# Recognizing a mixed helix, strand and loop surface on a YkoF domain

A surface that mixes exposed hydrophobic side chains with charges and backbone polar groups poses a double problem: a binder must cover the greasy parts while supplying partners for the polar atoms it shields from water. Here that surface belonged to a Petrotoga protein containing a putative thiamin/hydroxymethyl pyrimidine-binding YkoF domain, and the binder was a 94-residue miniprotein. All structures and outcomes below were computed, so better and worse refer to predicted interface scores rather than measured affinities.

Target sequence: MLDGTNNETKKVCDFSCSMALYPLGTDDYVRIISDAIIKLRELKNIEITVGKMNTVVKGSKEDIFKAMNLITDEAQKRGSFALNITISNVCGLT

Starting binder sequence: NKFLDAENGFFSAPLPHRAIKKVGKDPEMARLILQAMDELVLFYEAFEAEKGGKDPSADDLIAFLERKANDEDASPNMRKAYRLLISELKELKN

Predicted structure:
Amino acid sequence: MLDGTNNETKKVCDFSCSMALYPLGTDDYVRIISDAIIKLRELKNIEITVGKMNTVVKGSKEDIFKAMNLITDEAQKRGSFALNITISNVCGLT
Amino acid sequence: NKFLDAENGFFSAPLPHRAIKKVGKDPEMARLILQAMDELVLFYEAFEAEKGGKDPSADDLIAFLERKANDEDASPNMRKAYRLLISELKELKN
């Protein structure tokens, strides 16, 4: 049985995912980032902490990857971007 | 303190935008500025962890960036990226 503290479905807070989105070549970066965060908040079964330097999403592995897919999909619609990600299996990485 | 008052998360958020805008159509410098931002985010998180959740000041961030800019192993363009962030951070601090 490998469902202990990580890597199983539905277990909240198995993983943390720190994301910093940097829209490139646009003055509209505040709106792009704000819209992405609004979409992220619509996801279920995740905890979101919006910090000054990054946004941290905590949840199952499956839900963390959904969040990354959503952020990249939204950012790509707006143009070029860079996205820095740190993933850990210790909730509350800090 | 505009830097610390950004509400959109990973933002701190005017800083990288202002720096990237000043290099214009220079994708490599933009990439290096974003690399410097990644280092700054990691420093920020480490500082919070060591100081019981306390945020670094703008001066703490400037000091970190100055140490990076003074590293003999940094390339000339990487040093330029650090110095640009320092300059923009000083403007935002006021």
């Amino acid at each position: 049985m490998l469902d202990g503290t990580n890597n199983e479905t539905k277990k909240v807070c198995d993983f943390s995912c720190s994301m910093a989105l940097y829209p490139l070549g646009t003055d509209d970066y505040v709106r792009i980032i704000s819209d992405a965060i609004i979409k992220l908040r619509e996801l279920k079964n995740i905890e979101i902490t919006v910090g000054k330097m990054n946004t941290v999403v905590k949840g199952s592995k499956e839900d963390i990857f959904k969040a990354m897919n959503l952020i990249t999909d939204e950012a790509q619609k707006r143009g070029s971007f860079a996205l820095n990600i740190t993933i850990s299996n210790v909730c509350g990485l800090t | 303190n505009k830097f610390l008052d950004a509400e959109n998360g990973f933002f701190s958020a005017p800083l990288p935008h202002r720096a990237i805008k000043k290099v214009g159509k220079d994708p490599e410098m933009a990439r290096l500025i974003l690399q410097a931002m990644d280092e700054l985010v990691l420093f920020y998180e480490a500082f919070e962890a060591e100081k019981g959740g306390k945020d670094p000041s703008a001066d703490d961030l400037i000091a970190f960036l100055e140490r990076k800019a003074n590293d003999e192993d940094a390339s000339p363009n990487m040093r330029k990226a650090y110095r640009l962030l320092i300059s923009e951070l000083k403007e935002l601090k006021n």

The binder met the target through two helices and adjoining loops. Each round introduced one or more mutations into the best design so far.

## Around the target's K52–N54 loop

Round 1 combined L4E/S12E/Y44V. Binder L4 had rested on target K52, S12 had hydrogen-bonded to that lysine's backbone, and both S12 and Y44 had touched target M53. The variant ranked worse and was dropped. It could not be placed reliably on the target; lost hydrophobic cover or a bulky charge at position 12 may have contributed.

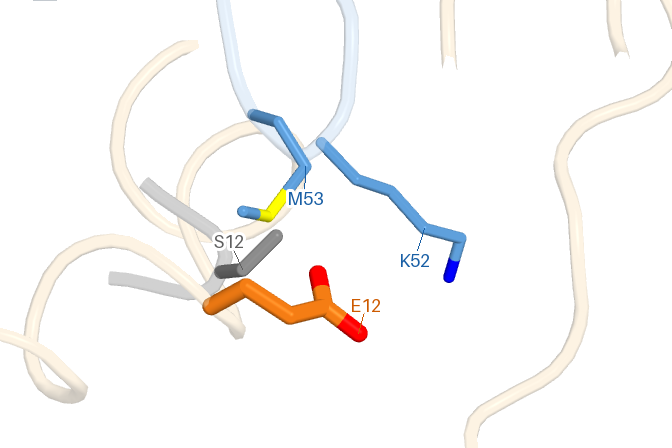
S12E beside target K52 and M53, with the old side chain gray, the new one orange and target residues blue. Only one of the repeated predictions is pictured each time, with dashes for its possible hydrogen bonds; the discussion ignores those that don't recur across predictions.

Round 2 introduced F10S/V41T. Binder F10 had reached from its loop to target M19, A20, L21, I33, N54 and T55, while V41 in helix 2 lay on M53. The modelled interface improved, and both mutations were kept. S10 formed a backbone-to-backbone hydrogen bond with target G51, and T41 touched N54 as well as M53. Threonine offers valine's shape with a hydroxyl, plausibly suiting this partly polar spot, although neither mutation was tested alone.

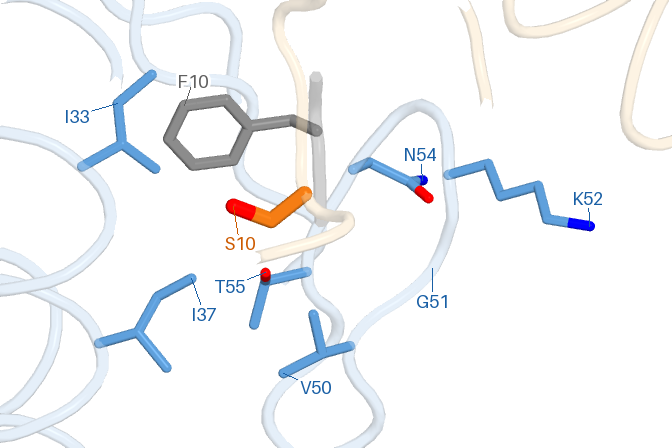
F10S with target I33, I37, G51, K52, N54 and T55.

In round 3, T41M replaced that threonine, which sat against target M53 and N54. The design ranked far worse, so threonine stayed. No dependable binding arrangement emerged, suggesting that the site had little room for a long side chain, even a flexible one.

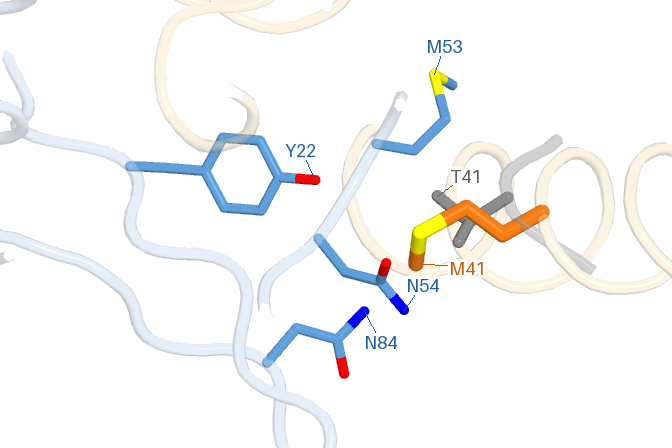
T41M among target Y22, M53, N54 and N84.

## The two helices and the target's D27 edge

Round 4 paired H17F/Y44Q. Binder H17, in helix 1, had hydrogen-bonded to target D27 and the T26 backbone while leaning on Y29; Y44 had covered target K52 and M53. The modelled interface deteriorated sharply, leaving the binder's position uncertain, and the pair was discarded. Phenylalanine cannot reproduce histidine's hydrogen bonds, and glutamine lacks an aromatic face, so either loss could have mattered.

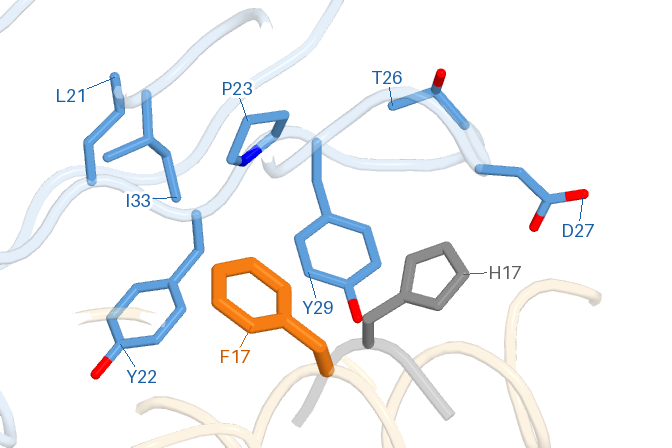
H17F near target Y22, T26, D27 and Y29.

F11R/D38Q/T41Y followed in round 5. Binder F11 had contacted target I33, D38 had grazed N84, and T41 had met M53 and N54. This set was far inferior by the score and was abandoned, with no trustworthy complex to inspect. Crowding at position 41 would agree with round 3, but placing arginine beside a hydrophobic isoleucine was another possible cost.

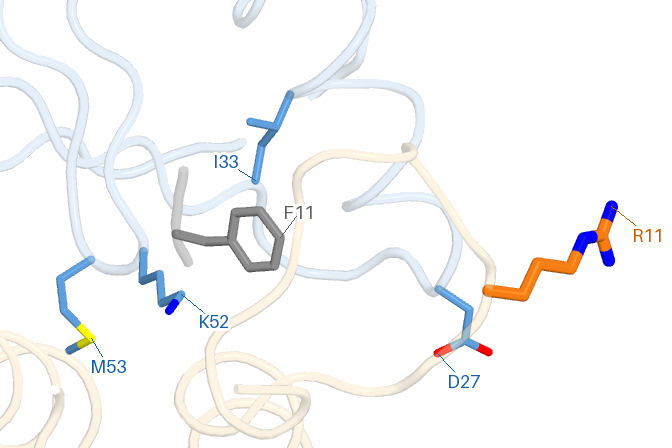
F11R laid onto the earlier design's pose, with target D27, I33, K52 and M53.

Round 6 tested I20V/T41G/Y44L, shrinking binder side chains that had touched target L24, M53/N54 and K52/M53, respectively. The combination was computed to be strongly unfavorable and was not retained. The model found no convincing placement. All three mutations removed packing surface, and glycine may also have loosened helix 2.

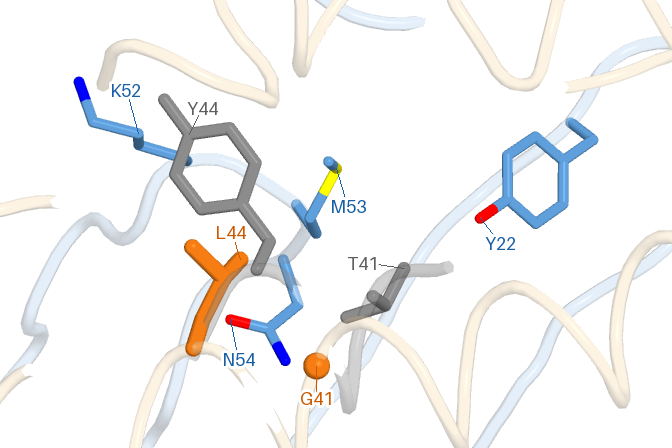
Y44L and T41G with target Y22, K52, M53 and N54.

Round 7 made the single mutation K21H in helix 1, where the lysine had formed a salt bridge with target D27. It ranked far worse, and K21 remained. The binding geometry became unresolved. Histidine is shorter and mostly uncharged at neutral pH, so loss of the ion pair was the likely cause.

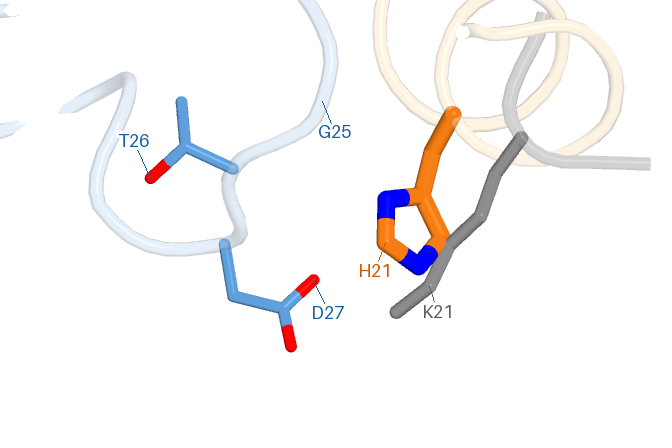
K21H opposite target G25, T26 and D27.

## The face formed by target Y22 and Y29

Round 8 altered helix 2 with L34M/D38E/L40I. Binder L34 had lain against target Y22 and made a backbone hydrogen bond to N84, D38 had brushed N84, and L40 had packed against M53. The modelled interface deteriorated, and the set was rejected. M34 reached target Y22, A82, L83 and N84, but E38 only grazed N84 and I40 scarcely met M53. Binder H17 also lost its hydrogen bonds to target T26 and D27, as did E45 to N54. These losses apparently outweighed the added packing.

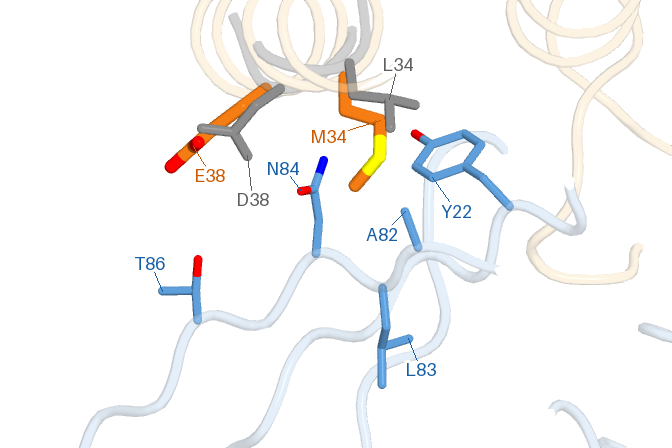
L34M and D38E beside target Y22, A82, L83, N84 and T86.

In round 9, P16A replaced a helix 1 proline that touched target Y22. The mutation was expected to help and was carried forward. Alanine preserved that contact, while binder S12 gained a hydrogen bond to the target's M53 backbone, L34 reached A82, and M37 settled against Y22. Proline lacks an amide hydrogen and constrains the backbone, so its removal may have let both helices seat more closely.

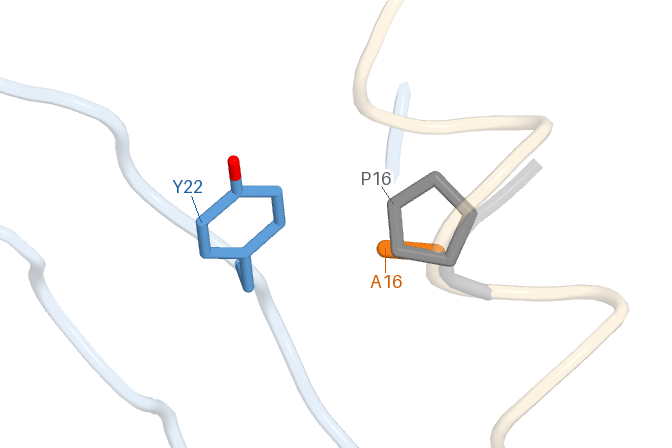
P16A next to target Y22.

Round 10 examined H17M alone. The histidine had hydrogen-bonded to target D27 and the T26 backbone and packed against D27 and Y29. Methionine was inferior by the score, so H17 stayed. M17 touched target Y22 and Y29 but made neither hydrogen bond, and binder L34 lost contact with A82. Nonpolar packing seemed a poor exchange for satisfying this polar loop.

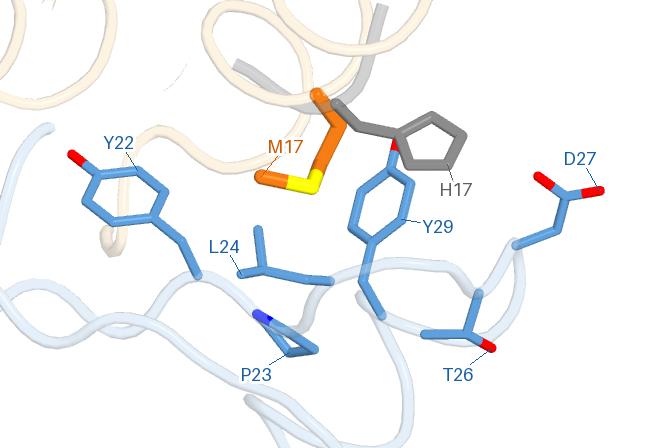
H17M with target Y22, T26, D27 and Y29.

Round 11 brought A13V/L40I, at binder positions that had rested on target Y29 and M53, respectively. The pair ranked worse and was set aside. V13 added target I33, and binder H17 and I20 gained contacts with T26 and L24. However, I40 hardly reached M53, S12 lost its bond to the M53 backbone, and D38 no longer packed against N84. Both new side chains branch close to the backbone, which may have suited these helical positions poorly.

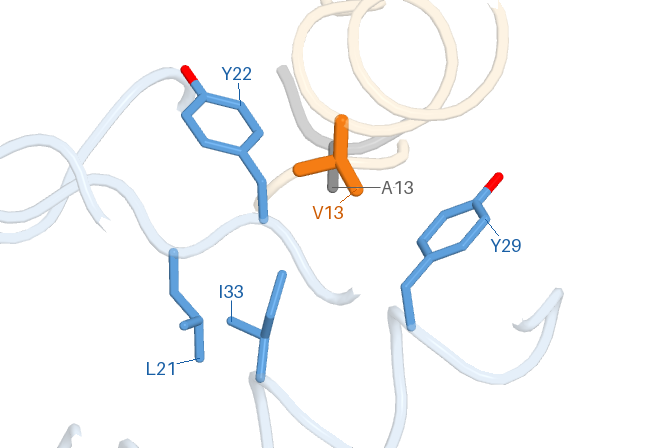
A13V among target L21, Y22, Y29 and I33.

## Helix 2 against target M53 and N84

Round 12 enlarged the binder ring covering target K52 and M53 through Y44W. It was computed to be favorable and joined the best design so far. Tryptophan kept both partners, while binder N8 gained contacts with target I33 and I37 and a hydrogen bond to T55. The broader ring probably covered the methionine and the lysine's hydrocarbon stem more fully. The earlier valine, glutamine and leucine variants fitted this reading, although each carried other mutations.

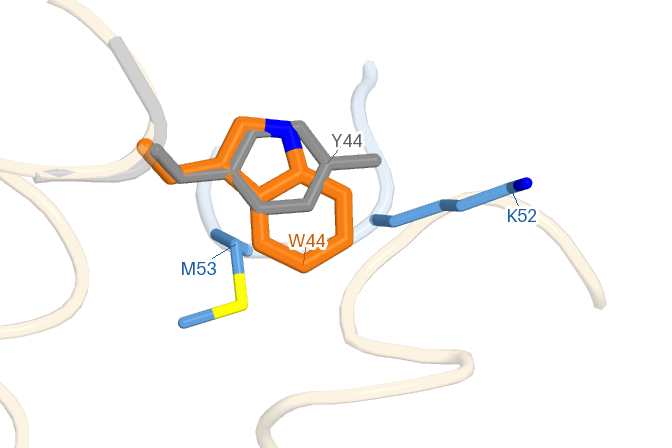
Y44W against target K52 and M53.

Round 13 tried D38T/L42T, where binder D38 had packed against target N84 and L42 had skimmed T86. The pair was expected to hurt and was left behind. T38 hydrogen-bonded to N84, whereas T42 had no consistent partner. The contacts did not readily explain the decline; threonine's modest helix propensity was one possibility.

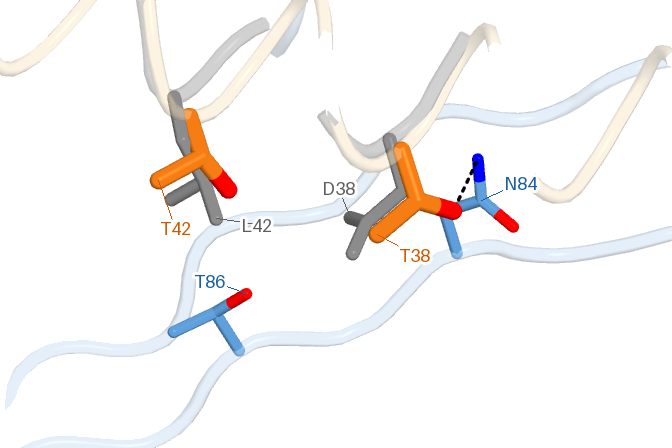
D38T and L42T near target N84 and T86.

## Between the target's I33 helix and K52–N54 loop

Round 14 combined S10F/S12G/P14L around the start of helix 1. By then, binder S10 and S12 both made backbone-to-backbone hydrogen bonds with target K52. S12 also bonded through its side chain to the K52 and M53 backbone and touched M53, while P14 lay on target Y29. The modelled interface improved, and all three were adopted.

The binder shifted, placing F10 on target V30, I33, S34 and I37, largely a different patch from the one it had occupied at the start. G12 kept the backbone pairing with K52, L14 only brushed Y29, and binder N8 lost the contacts gained in round 12. The new setting could explain why phenylalanine left in one improvement and returned in another, though its contribution was not isolated.

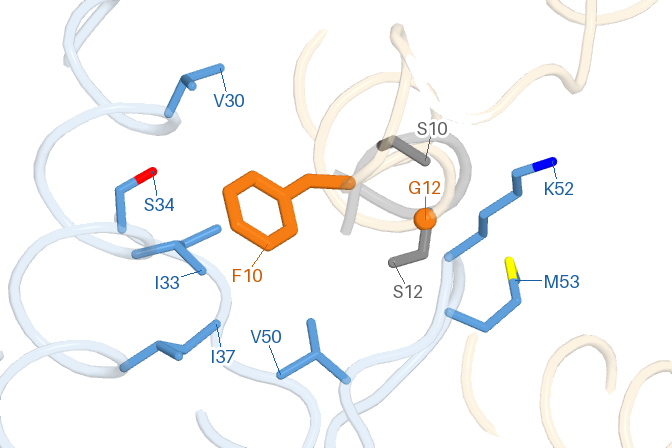
S12G and S10F with target V30, I33, S34, I37, K52 and M53.

In round 15, L4V shortened a binder loop residue that only grazed target K52. The ranking was essentially unchanged, and leucine was retained. Valine found no lasting contact, consistent with a peripheral position.

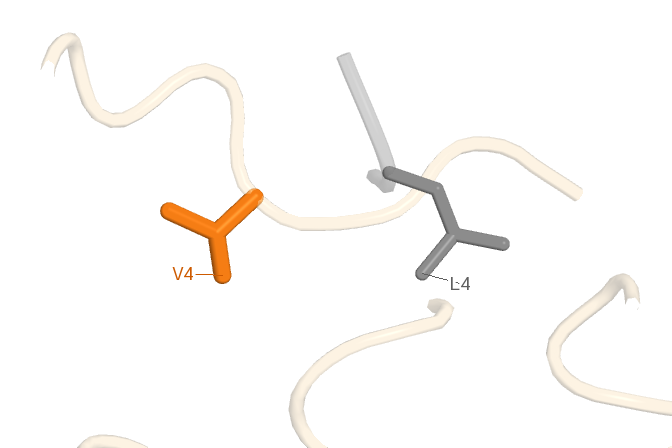
L4V with the old binder laid onto the new pose and no target residue close enough to draw.

Round 16 applied L40K/E45D to helix 2, where L40 had lain on target M53 and E45 had hydrogen-bonded to N54. The design ranked far worse and was discarded. Both contacts persisted, so their presence alone did not explain the result. A charge beside methionine might have been costly to desolvate, or the shorter acid might have strained its hydrogen bond.

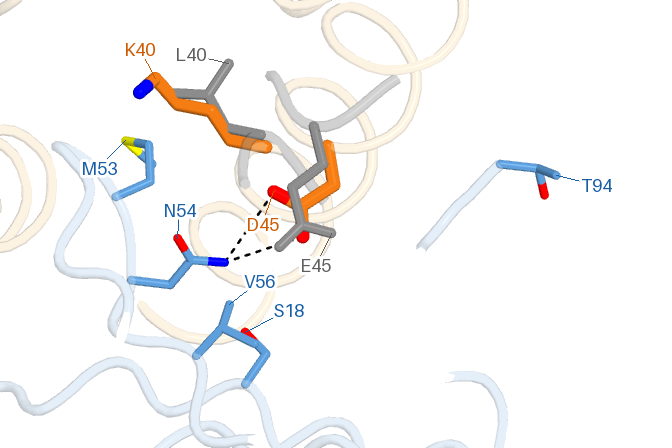
E45D and L40K with target S18, M53, N54 and V56.

Round 17 tested F10L/G12D/L40I. Binder F10 had covered target V30, I33, S34 and I37, G12 had paired with the K52 backbone, and L40 had touched M53. The modelled interface deteriorated greatly, and none of the mutations was kept. L10 reached only V30 and I33. D12 preserved the backbone bond but pressed against target Y22 and M53; I40 still met M53, and binder F11 now did too. Reduced cover of the target helix and a partly buried carboxylate were plausible causes.

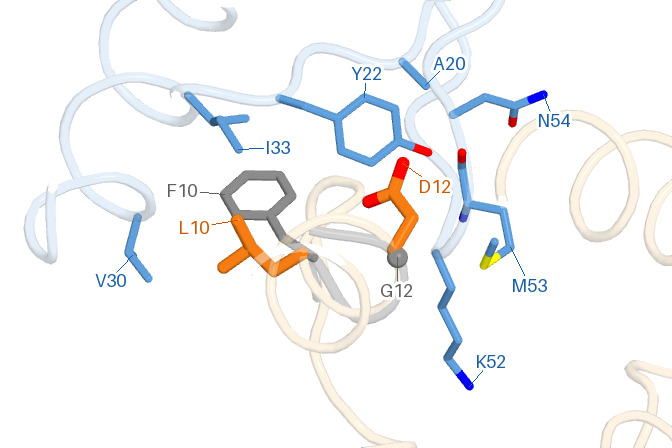
F10L and G12D among target Y22, V30, I33, K52 and M53.

## What the surface asked of a binder

The best design overall came from round 14 and ranked far better than the start, with a confidently predicted interface. It carried S12G/P14L/P16A/V41T/Y44W, position 10 having returned to phenylalanine.

Final binder sequence: NKFLDAENGFFGALLAHRAIKKVGKDPEMARLILQAMDELTLFWEAFEAEKGGKDPSADDLIAFLERKANDEDASPNMRKAYRLLISELKELKN

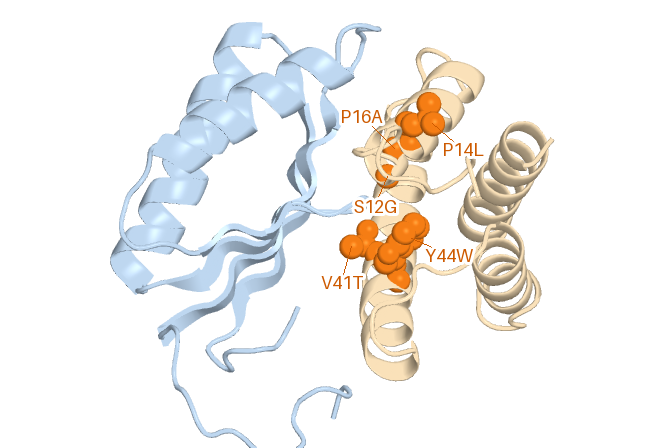
The whole final complex, with the target pale blue, the binder pale orange and side chains that differ from the start as orange spheres.

At the target's T26–D27 edge, the predictions favored a hydrogen-bonding histidine at binder position 17 and a long, positive lysine at 21. Against target Y22, they preferred alanine to proline at 16, accompanied by binder L34 and M37. Around the target's K52–N54 loop, they favored a broad aromatic ring at 44 and a compact side chain such as threonine at 41. The best model also had binder L40 on M53, E45 hydrogen-bonded to N54 and D55 in a salt bridge with K52.

Less certain evidence, from combined mutations, favored phenylalanine at binder position 10 against the target helix together with glycine at 12, the backbones of residues 11 and 12 pairing with target K52. The predictions disfavored a long side chain at 41 and loss of the polar partners at 17 and 21. Combinations that put an acid at 12, isoleucine or lysine at 40, or a nonaromatic residue at 44 also ranked worse, even when some of them added contacts.